Designing a minibinder for a flagellar brake protein

The target is a flagellar brake protein from Nitrospinaceae, or possibly one domain of it. The site is a stretch of beta strands and neighbouring loops, and the binder is a 91-residue miniprotein.

Target sequence: MKVVTKNGLPLGLGIRVQSSVRGEQHRVSIRGWMDNQYIIADIPNFHGEVIRLAPQTGVTINYTIDGTFVSFKTAVLHTFYQAVSLMILDFPRNFETYNLRRHQRQRAHFPLAFSIEENAVSPKQGTIRDISIKGALIIHSDMLQKGDRVFLNFQLQTGNLANLPAEVRNIRVNKKNGSEQFVSGLQFLHPHDDQVRVLREFVETRLNDRRNLKRA

Starting binder: MIYYVDGDQVNDPEIRRLMERVTRALARELGLPERRVAIVDIDPDFGTAAFLLRDGRLVEVEYDEDEDGDITIRRITVLGRVKNYLPPEEQ

Computed backbone of the complex, before any changes:
Amino acid sequence: MKVVTKNGLPLGLGIRVQSSVRGEQHRVSIRGWMDNQYIIADIPNFHGEVIRLAPQTGVTINYTIDGTFVSFKTAVLHTFYQAVSLMILDFPRNFETYNLRRHQRQRAHFPLAFSIEENAVSPKQGTIRDISIKGALIIHSDMLQKGDRVFLNFQLQTGNLANLPAEVRNIRVNKKNGSEQFVSGLQFLHPHDDQVRVLREFVETRLNDRRNLKRA
Amino acid sequence: MIYYVDGDQVNDPEIRRLMERVTRALARELGLPERRVAIVDIDPDFGTAAFLLRDGRLVEVEYDEDEDGDITIRRITVLGRVKNYLPPEEQ
Repeated sequence: MKVVTKNGLPLGLGIRVQSSVRGEQHRVSIRGWMDNQYIIADIPNFHGEVIRLAPQTGVTINYTIDGTFVSFKTAVLHTFYQAVSLMILDFPRNFETYNLRRHQRQRAHFPLAFSIEENAVSPKQGTIRDISIKGALIIHSDMLQKGDRVFLNFQLQTGNLANLPAEVRNIRVNKKNGSEQFVSGLQFLHPHDDQVRVLREFVETRLNDRRNLKRA
Repeated sequence: MIYYVDGDQVNDPEIRRLMERVTRALARELGLPERRVAIVDIDPDFGTAAFLLRDGRLVEVEYDEDEDGDITIRRITVLGRVKNYLPPEEQ
């Protein structure tokens, strides 16, 4: 996997720059890059004072994107101090990545039914926004409270999930397009082995698809 | 406080305040000053966060928030050790 360049480094991404000479960490923003050539970032400052980094100064770069922590070493190639204070960093050849969330959440867009009772006659309706083997984030229009227990019914490409119990971990209001809707984090409770396999297979399929789309 | 959270999360003042509260709670749990723990990710929807410790350990933190906004650390799991990380000089 290339250093986060597949989707680009978002302009304004906050990174931490740490000089090998001084060891100080400074937060700066990314301004641009070219794959395998360079990264452009703001020059660090401290209380409004520019922190000068000489060319060839070694630096360690740390940042988080999409739940992945990235760290690499590189060097300052050049600095500019005039109208805009910018530095050019060498593009890294090697980097470390760490998955900050043990169970990867996969973006999704599946309808679901949920209710306080198993096999309810008139279940509530919602949409899954993302899903992992441990839980799902759903969009819905119905009152729920933190700690509520619900049963979920939905279908994934890898199988059907019927009466999957879950607990509401958090609820927030999402005002988009002038409409109020709820976004709820649901933690699955003791899914059966068959349900776990359906969920795991779905997540693995999505991870494999993402790898196949990320062509170096 | 030094953190590496996704830019969108950093700009949300409610998320920023939550990050500060979770950081204080973790620092207290570990018996460290807050400057020795740096939050690098947070997932409020499920009550988890990630921190980079001064020695380069990257840890996952599970927390609970009560009705008063007080944070309790439930679990700390070491995710790995960042080899490139240079500890800040004593300052």

All structures and effects here come from a prediction model, and real binding may differ. Each variant is built on and compared with the template, the best design so far. Edits always refer to the binder.

1. Problem: What do the loop edits N84F and P88E do? Solution: The variant outperforms the starting design in silico, and both edits enter the template. The binder repositions, and F84 keeps a backbone hydrogen bond to target E96, adds one to T60 and spreads across S71, F72, K73, N94 and F95. E88 hydrogen-bonds to target Q25, which the proline only grazed. Either edit could be responsible.

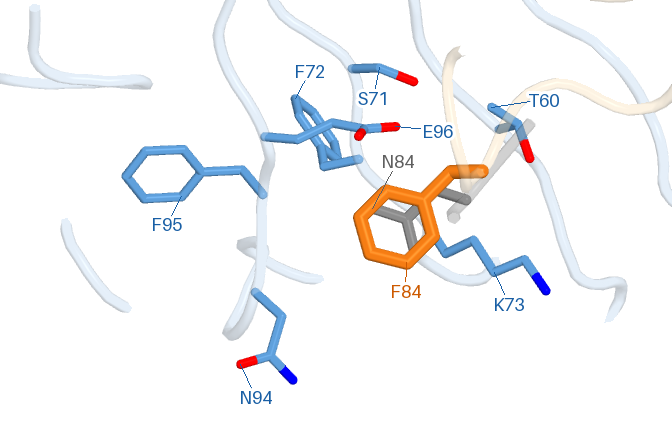
N84F beside target T60, S71, F72, K73 and E96, with the old side chain gray, the new one orange and target residues blue. In every panel, a dashed line is a polar contact in that particular model; the description keeps to bonds found in a majority of the models.

2. Problem: How does the binder take Y3R, F46R and Y85E in loops, with D64E in strand 3? Solution: The variant underperforms badly in silico. It cannot be placed reliably, so only the old contacts offer clues. Binder Y3 and D64 had little or no contact, whereas F46 lay against target R105 and G185, and Y85 against Q18 and Q25. Trading those rings for charges is a plausible cause.

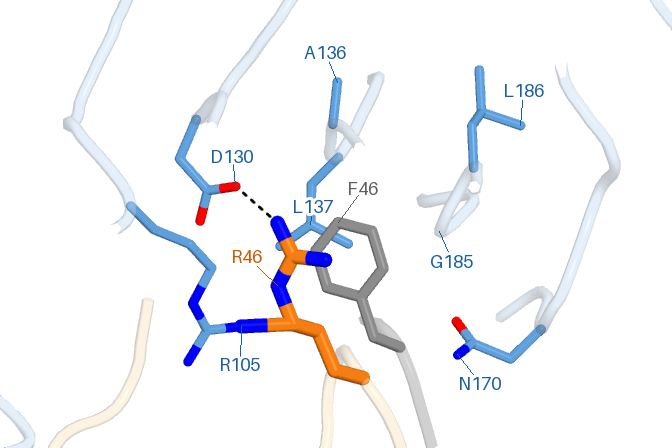
F46R with target R105, A136, L137, G185 and L186.

3. Problem: What follows from D41Q in strand 1 and the loop edits D6R, Y85S and E88H? Solution: The set is predicted to be strongly deleterious. Q41 loses the salt bridge to target R101, the small S85 gives up Q18 and Q25, and H88 finds no lasting partner. R6 removes a like-charge pairing with target D66, but also a hydrogen bond to its backbone. The binder moves, breaking backbone hydrogen bonds from its V40 and I42 to target T64 and R101.

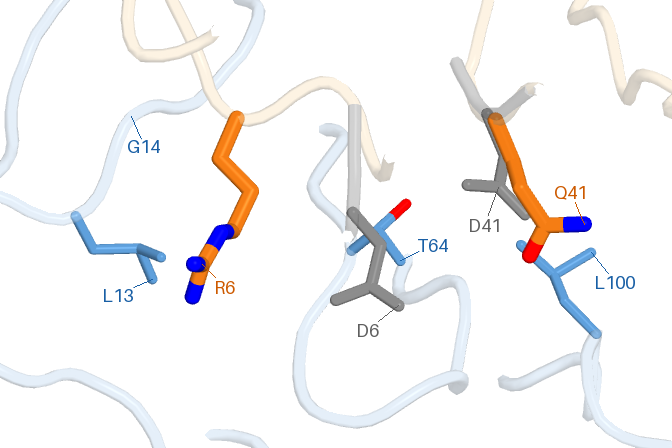
D6R and D41Q with target T64 and L100, the old binder overlaid on the new pose.

4. Problem: How does Y3L in a loop fare with D41N in strand 1? Solution: In silico, the pair underperforms by a wide margin. L3 gains contact with target R16 and Q25, but the uncharged N41 leaves L100 and R101 for H103. The binder shifts and loses the same strand 1 backbone bonds, which the new contacts apparently cannot replace.

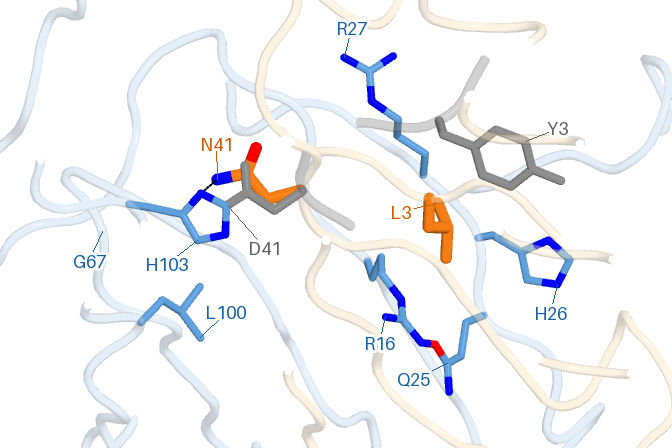
D41N and Y3L among target R16, Q25, L100 and H103.

5. Problem: What is the effect of I2Q in a loop and G80M in strand 4? Solution: The combination is predicted to be deleterious. Q2 hydrogen-bonds to the backbone of target L100, and M80 reaches F69, E96 and Y98. Yet the binder is displaced, losing the hold of its V40 on target T64 and the salt bridge from its D41 to R101. Side chains that gain contacts can still cost others.

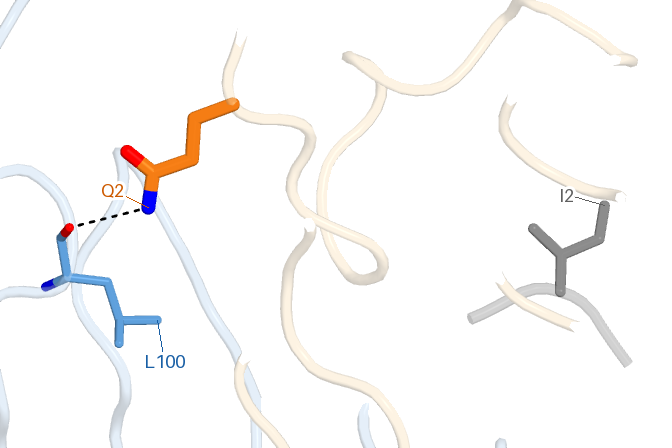
I2Q near target L100, the old binder overlaid on the new pose.

6. Problem: What happens with D41R in strand 1 and D64I in strand 3? Solution: The variant heavily underperforms the template in silico. R41 hydrogen-bonds to the backbone of target L100, but a positive side chain cannot form the old salt bridge with R101, and the strand 1 backbone bonds disappear. I64 loses only a faint contact with target R169, making position 41 the likelier cause.

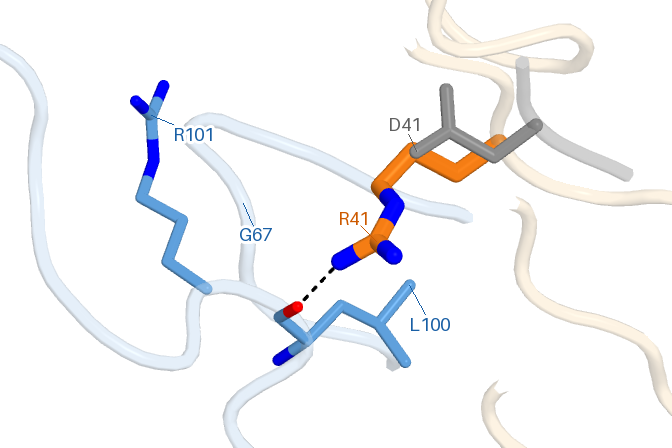
D41R beside target G67, L100 and R101.

7. Problem: What comes of the adjacent loop edits D45G and F46G? Solution: A strongly deleterious effect is predicted, and the model finds no dependable arrangement. Binder D45 formed salt bridges with target R105 and R172 and touched L137, while F46 rested on R105 and G185. Glycines remove both charge and ring, and probably loosen the loop too.

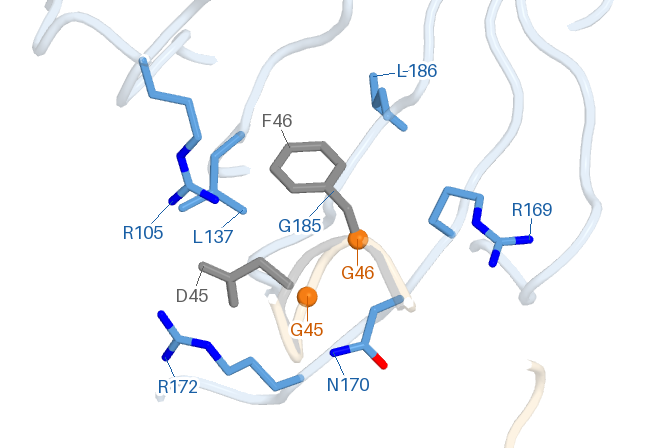
D45G and F46G with target R105, L137, R172 and G185, the variant overlaid on the earlier pose.

8. Problem: How do D6S in a loop and V40L, A50L and L58W in strands 1 to 3 perform? Solution: Together they underperform severely in silico. S6 hydrogen-bonds to the backbone of target T64, but L40 loses its own bond to that residue. L50 parts from target L100, and W58 keeps L100 while losing F69 and Y98. The binder's displacement suggests that this hydrophobic patch has little room for so much added bulk.

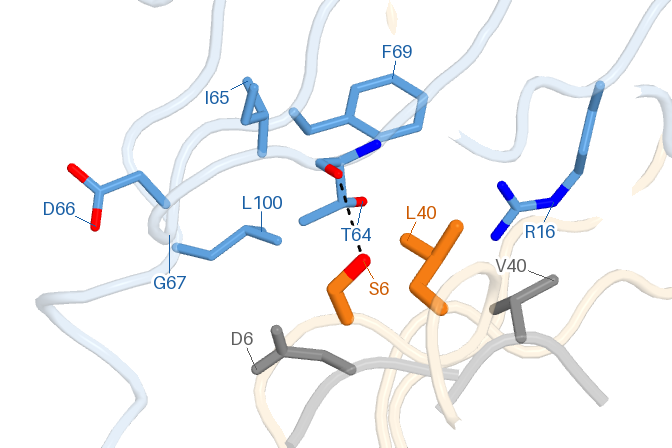
D6S and V40L with target T64, D66, F69 and L100.

9. Problem: What results from the strand edits D41A and R74L with the loop edits V82G and Y85E? Solution: They are predicted to be highly deleterious. L74 removes a positive charge near target R169, but A41 loses R101, G82 gives up F69 and Y98, and E85 leaves Q18 and Q25. The binder moves and sheds its strand 1 backbone bonds, so the damage probably has several sources.

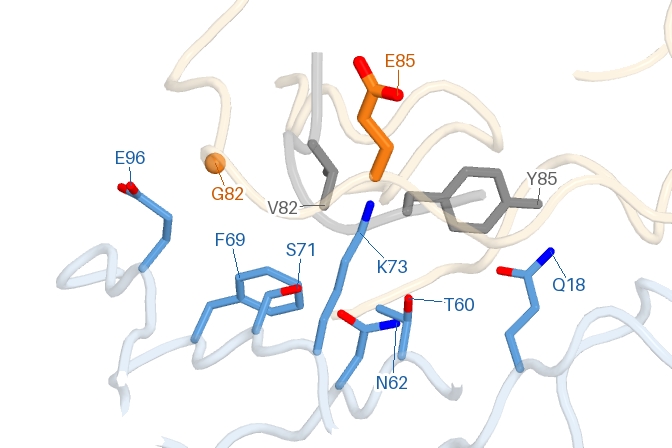
Y85E and V82G with target Q18, F69, K73 and E96.

10. Problem: How does the template respond to the loop edits Y85R and L86K? Solution: The variant underperforms sharply in silico, and its position on the target is uncertain. Binder Y85 and L86 both lay against target Q18, with Y85 also hydrogen-bonding to Q25. Flexible, charged side chains may cover this uncharged polar surface less well than a ring and a leucine.

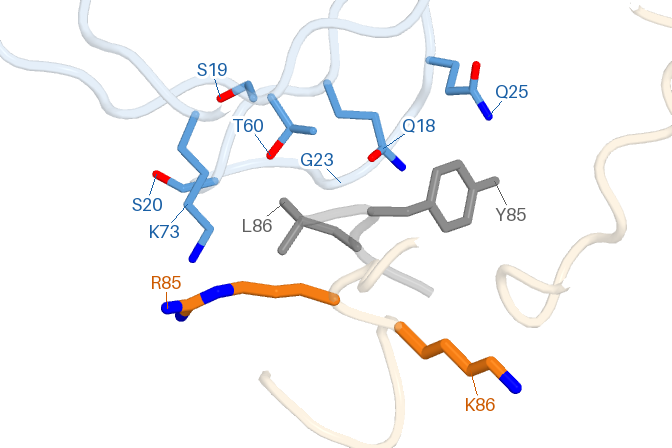
Y85R and L86K with target Q18, S20 and Q25, the variant overlaid on the earlier pose.

11. Problem: What do D43P in strand 1 and R81L in strand 4 do? Solution: The pair is predicted to be severely deleterious, leaving no trustworthy model of the complex. Binder D43 touched target R101 and formed a salt bridge with R105. Proline removes that charge and may distort the strand. R81 held target Y98 through its backbone, which leucine could also do, so suspicion falls more on the proline.

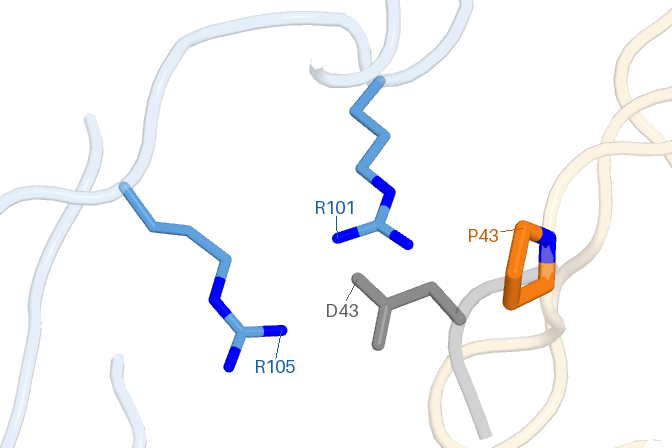
D43P with target R101 and R105, the variant overlaid on the earlier pose.

12. Problem: What is the effect of G47A in strand 2 and E88I in a loop? Solution: The variant outperforms the template in silico and replaces it, carrying both edits forward. I88 trades the hydrogen bond to target Q25 for contact with G23 and E24. A47, like the glycine, only brushes target R169, though neighbouring binder F46 now reaches L137. Alanine may steady this turn, but its effect is not isolated.

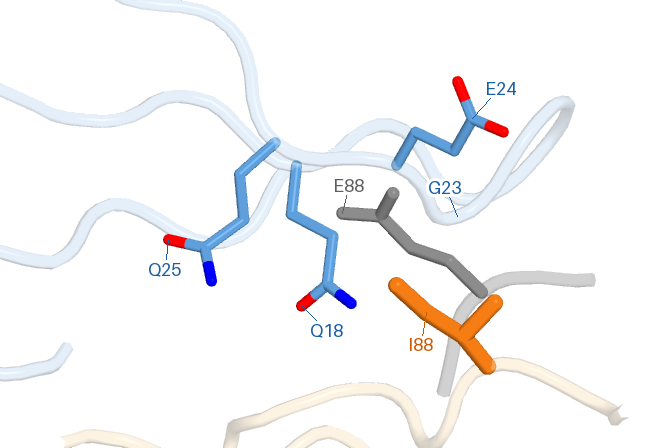
E88I with target Q18, G23, E24 and Q25.

13. Problem: How do the loop edits F46R and I88E fare with the strand edits A47R and E60A? Solution: The prediction is that they are strongly deleterious. R46 abandons the patch around target A136, L137, G185 and L186 and ends up near R107 and R210, whose charges probably repel it. A60 loses a salt bridge to target R101, while R47 and E88 have no stable partners. As the binder moves, its D43 and D45 lose their salt bridges to target R105.

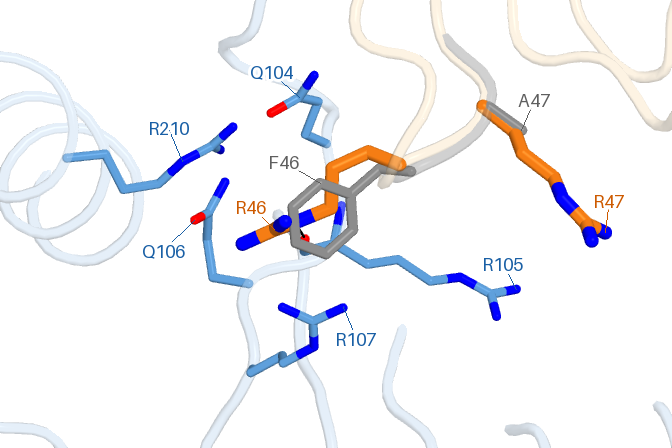
F46R and A47R with target Q104, R105, R107 and R210, the old binder overlaid on the new pose.

14. Problem: What follows from the strand edits D41F and E60H with the loop edits F84N and I88E? Solution: The set is predicted to be beneficial, and all of it passes into the template. F41 gives up a salt bridge, by now with target R102, but covers T64, G67, L100 and R101, suggesting that a broad ring can stand in for the charge. H60 exchanges its salt bridge to target R101 for contact with R102. The restored N84 hydrogen-bonds to target T60, S71, K73 and E96, while E88 makes only glancing contact. No edit can claim the gain alone.

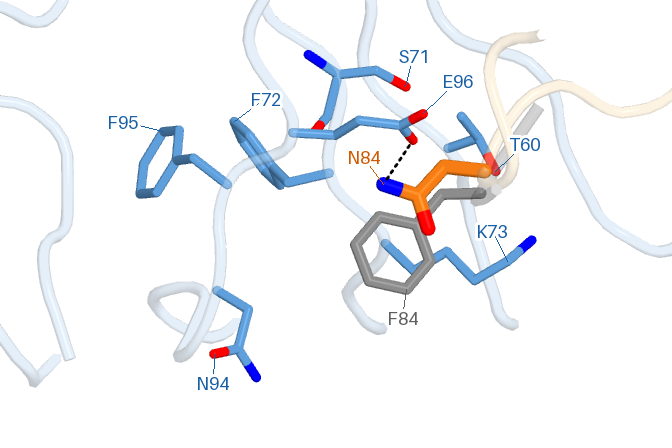
F84N with target T60, S71, F72, K73 and E96.

15. Problem: What do V5G in a loop and L52I in strand 2 change? Solution: The pair is predicted to be neutral, and the template stays as it is. Binder V5 had no regular partner, and G5 only skims target T64. I52 rests on target F69 as the leucine did, consistent with their similar size and hydrophobicity.

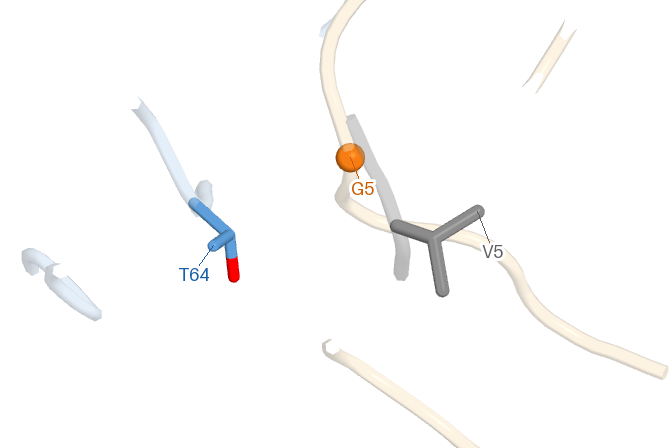
V5G near target T64.

The best design overall is variant 14, which far outperforms the starting design in silico and has a confidently predicted interface. Its net edits are D41F, G47A, E60H and P88E.

Final binder: MIYYVDGDQVNDPEIRRLMERVTRALARELGLPERRVAIVFIDPDFATAAFLLRDGRLVHVEYDEDEDGDITIRRITVLGRVKNYLPEEEQ

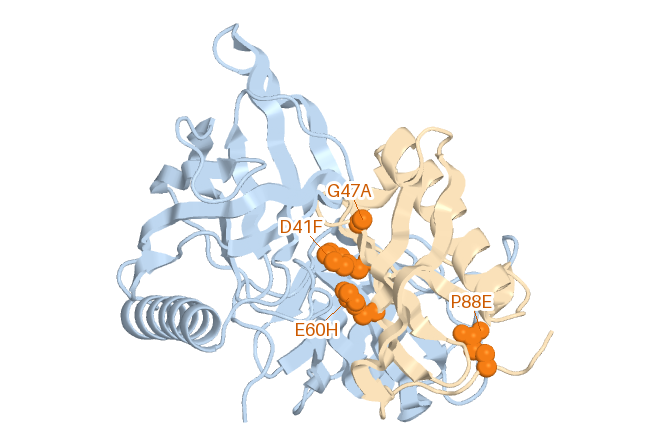
The final complex, with the target pale blue, the binder pale orange and side chains that differ from the start as orange spheres.

The predictions favor a binder that covers target F69, Y98 and L100 with modestly sized hydrophobic side chains, here at binder positions 40, 50, 52, 58, 79 and 82. They favor aromatic rings at 41 against target L100 and R101, at 46 against L137 and G185, and at 85 against Q18 and Q25. Acidic residues at binder 43, 45 and 64 suit target R101, R105, R172 and R169. Backbone hydrogen bonds from binder 40, 81, 83, 84 and 86 tie down target T64, Y98, E96, T60 and Q18, and position 84 accepts asparagine or phenylalanine.

The predictions disfavor arginine at binder 41 or 46, replacing the rings at 46 or 85 with small or charged residues, removing the acids at 43 or 45, and crowding the hydrophobic patch. Each warning comes from combined edits, so it applies more firmly to the pattern than to any one substitution.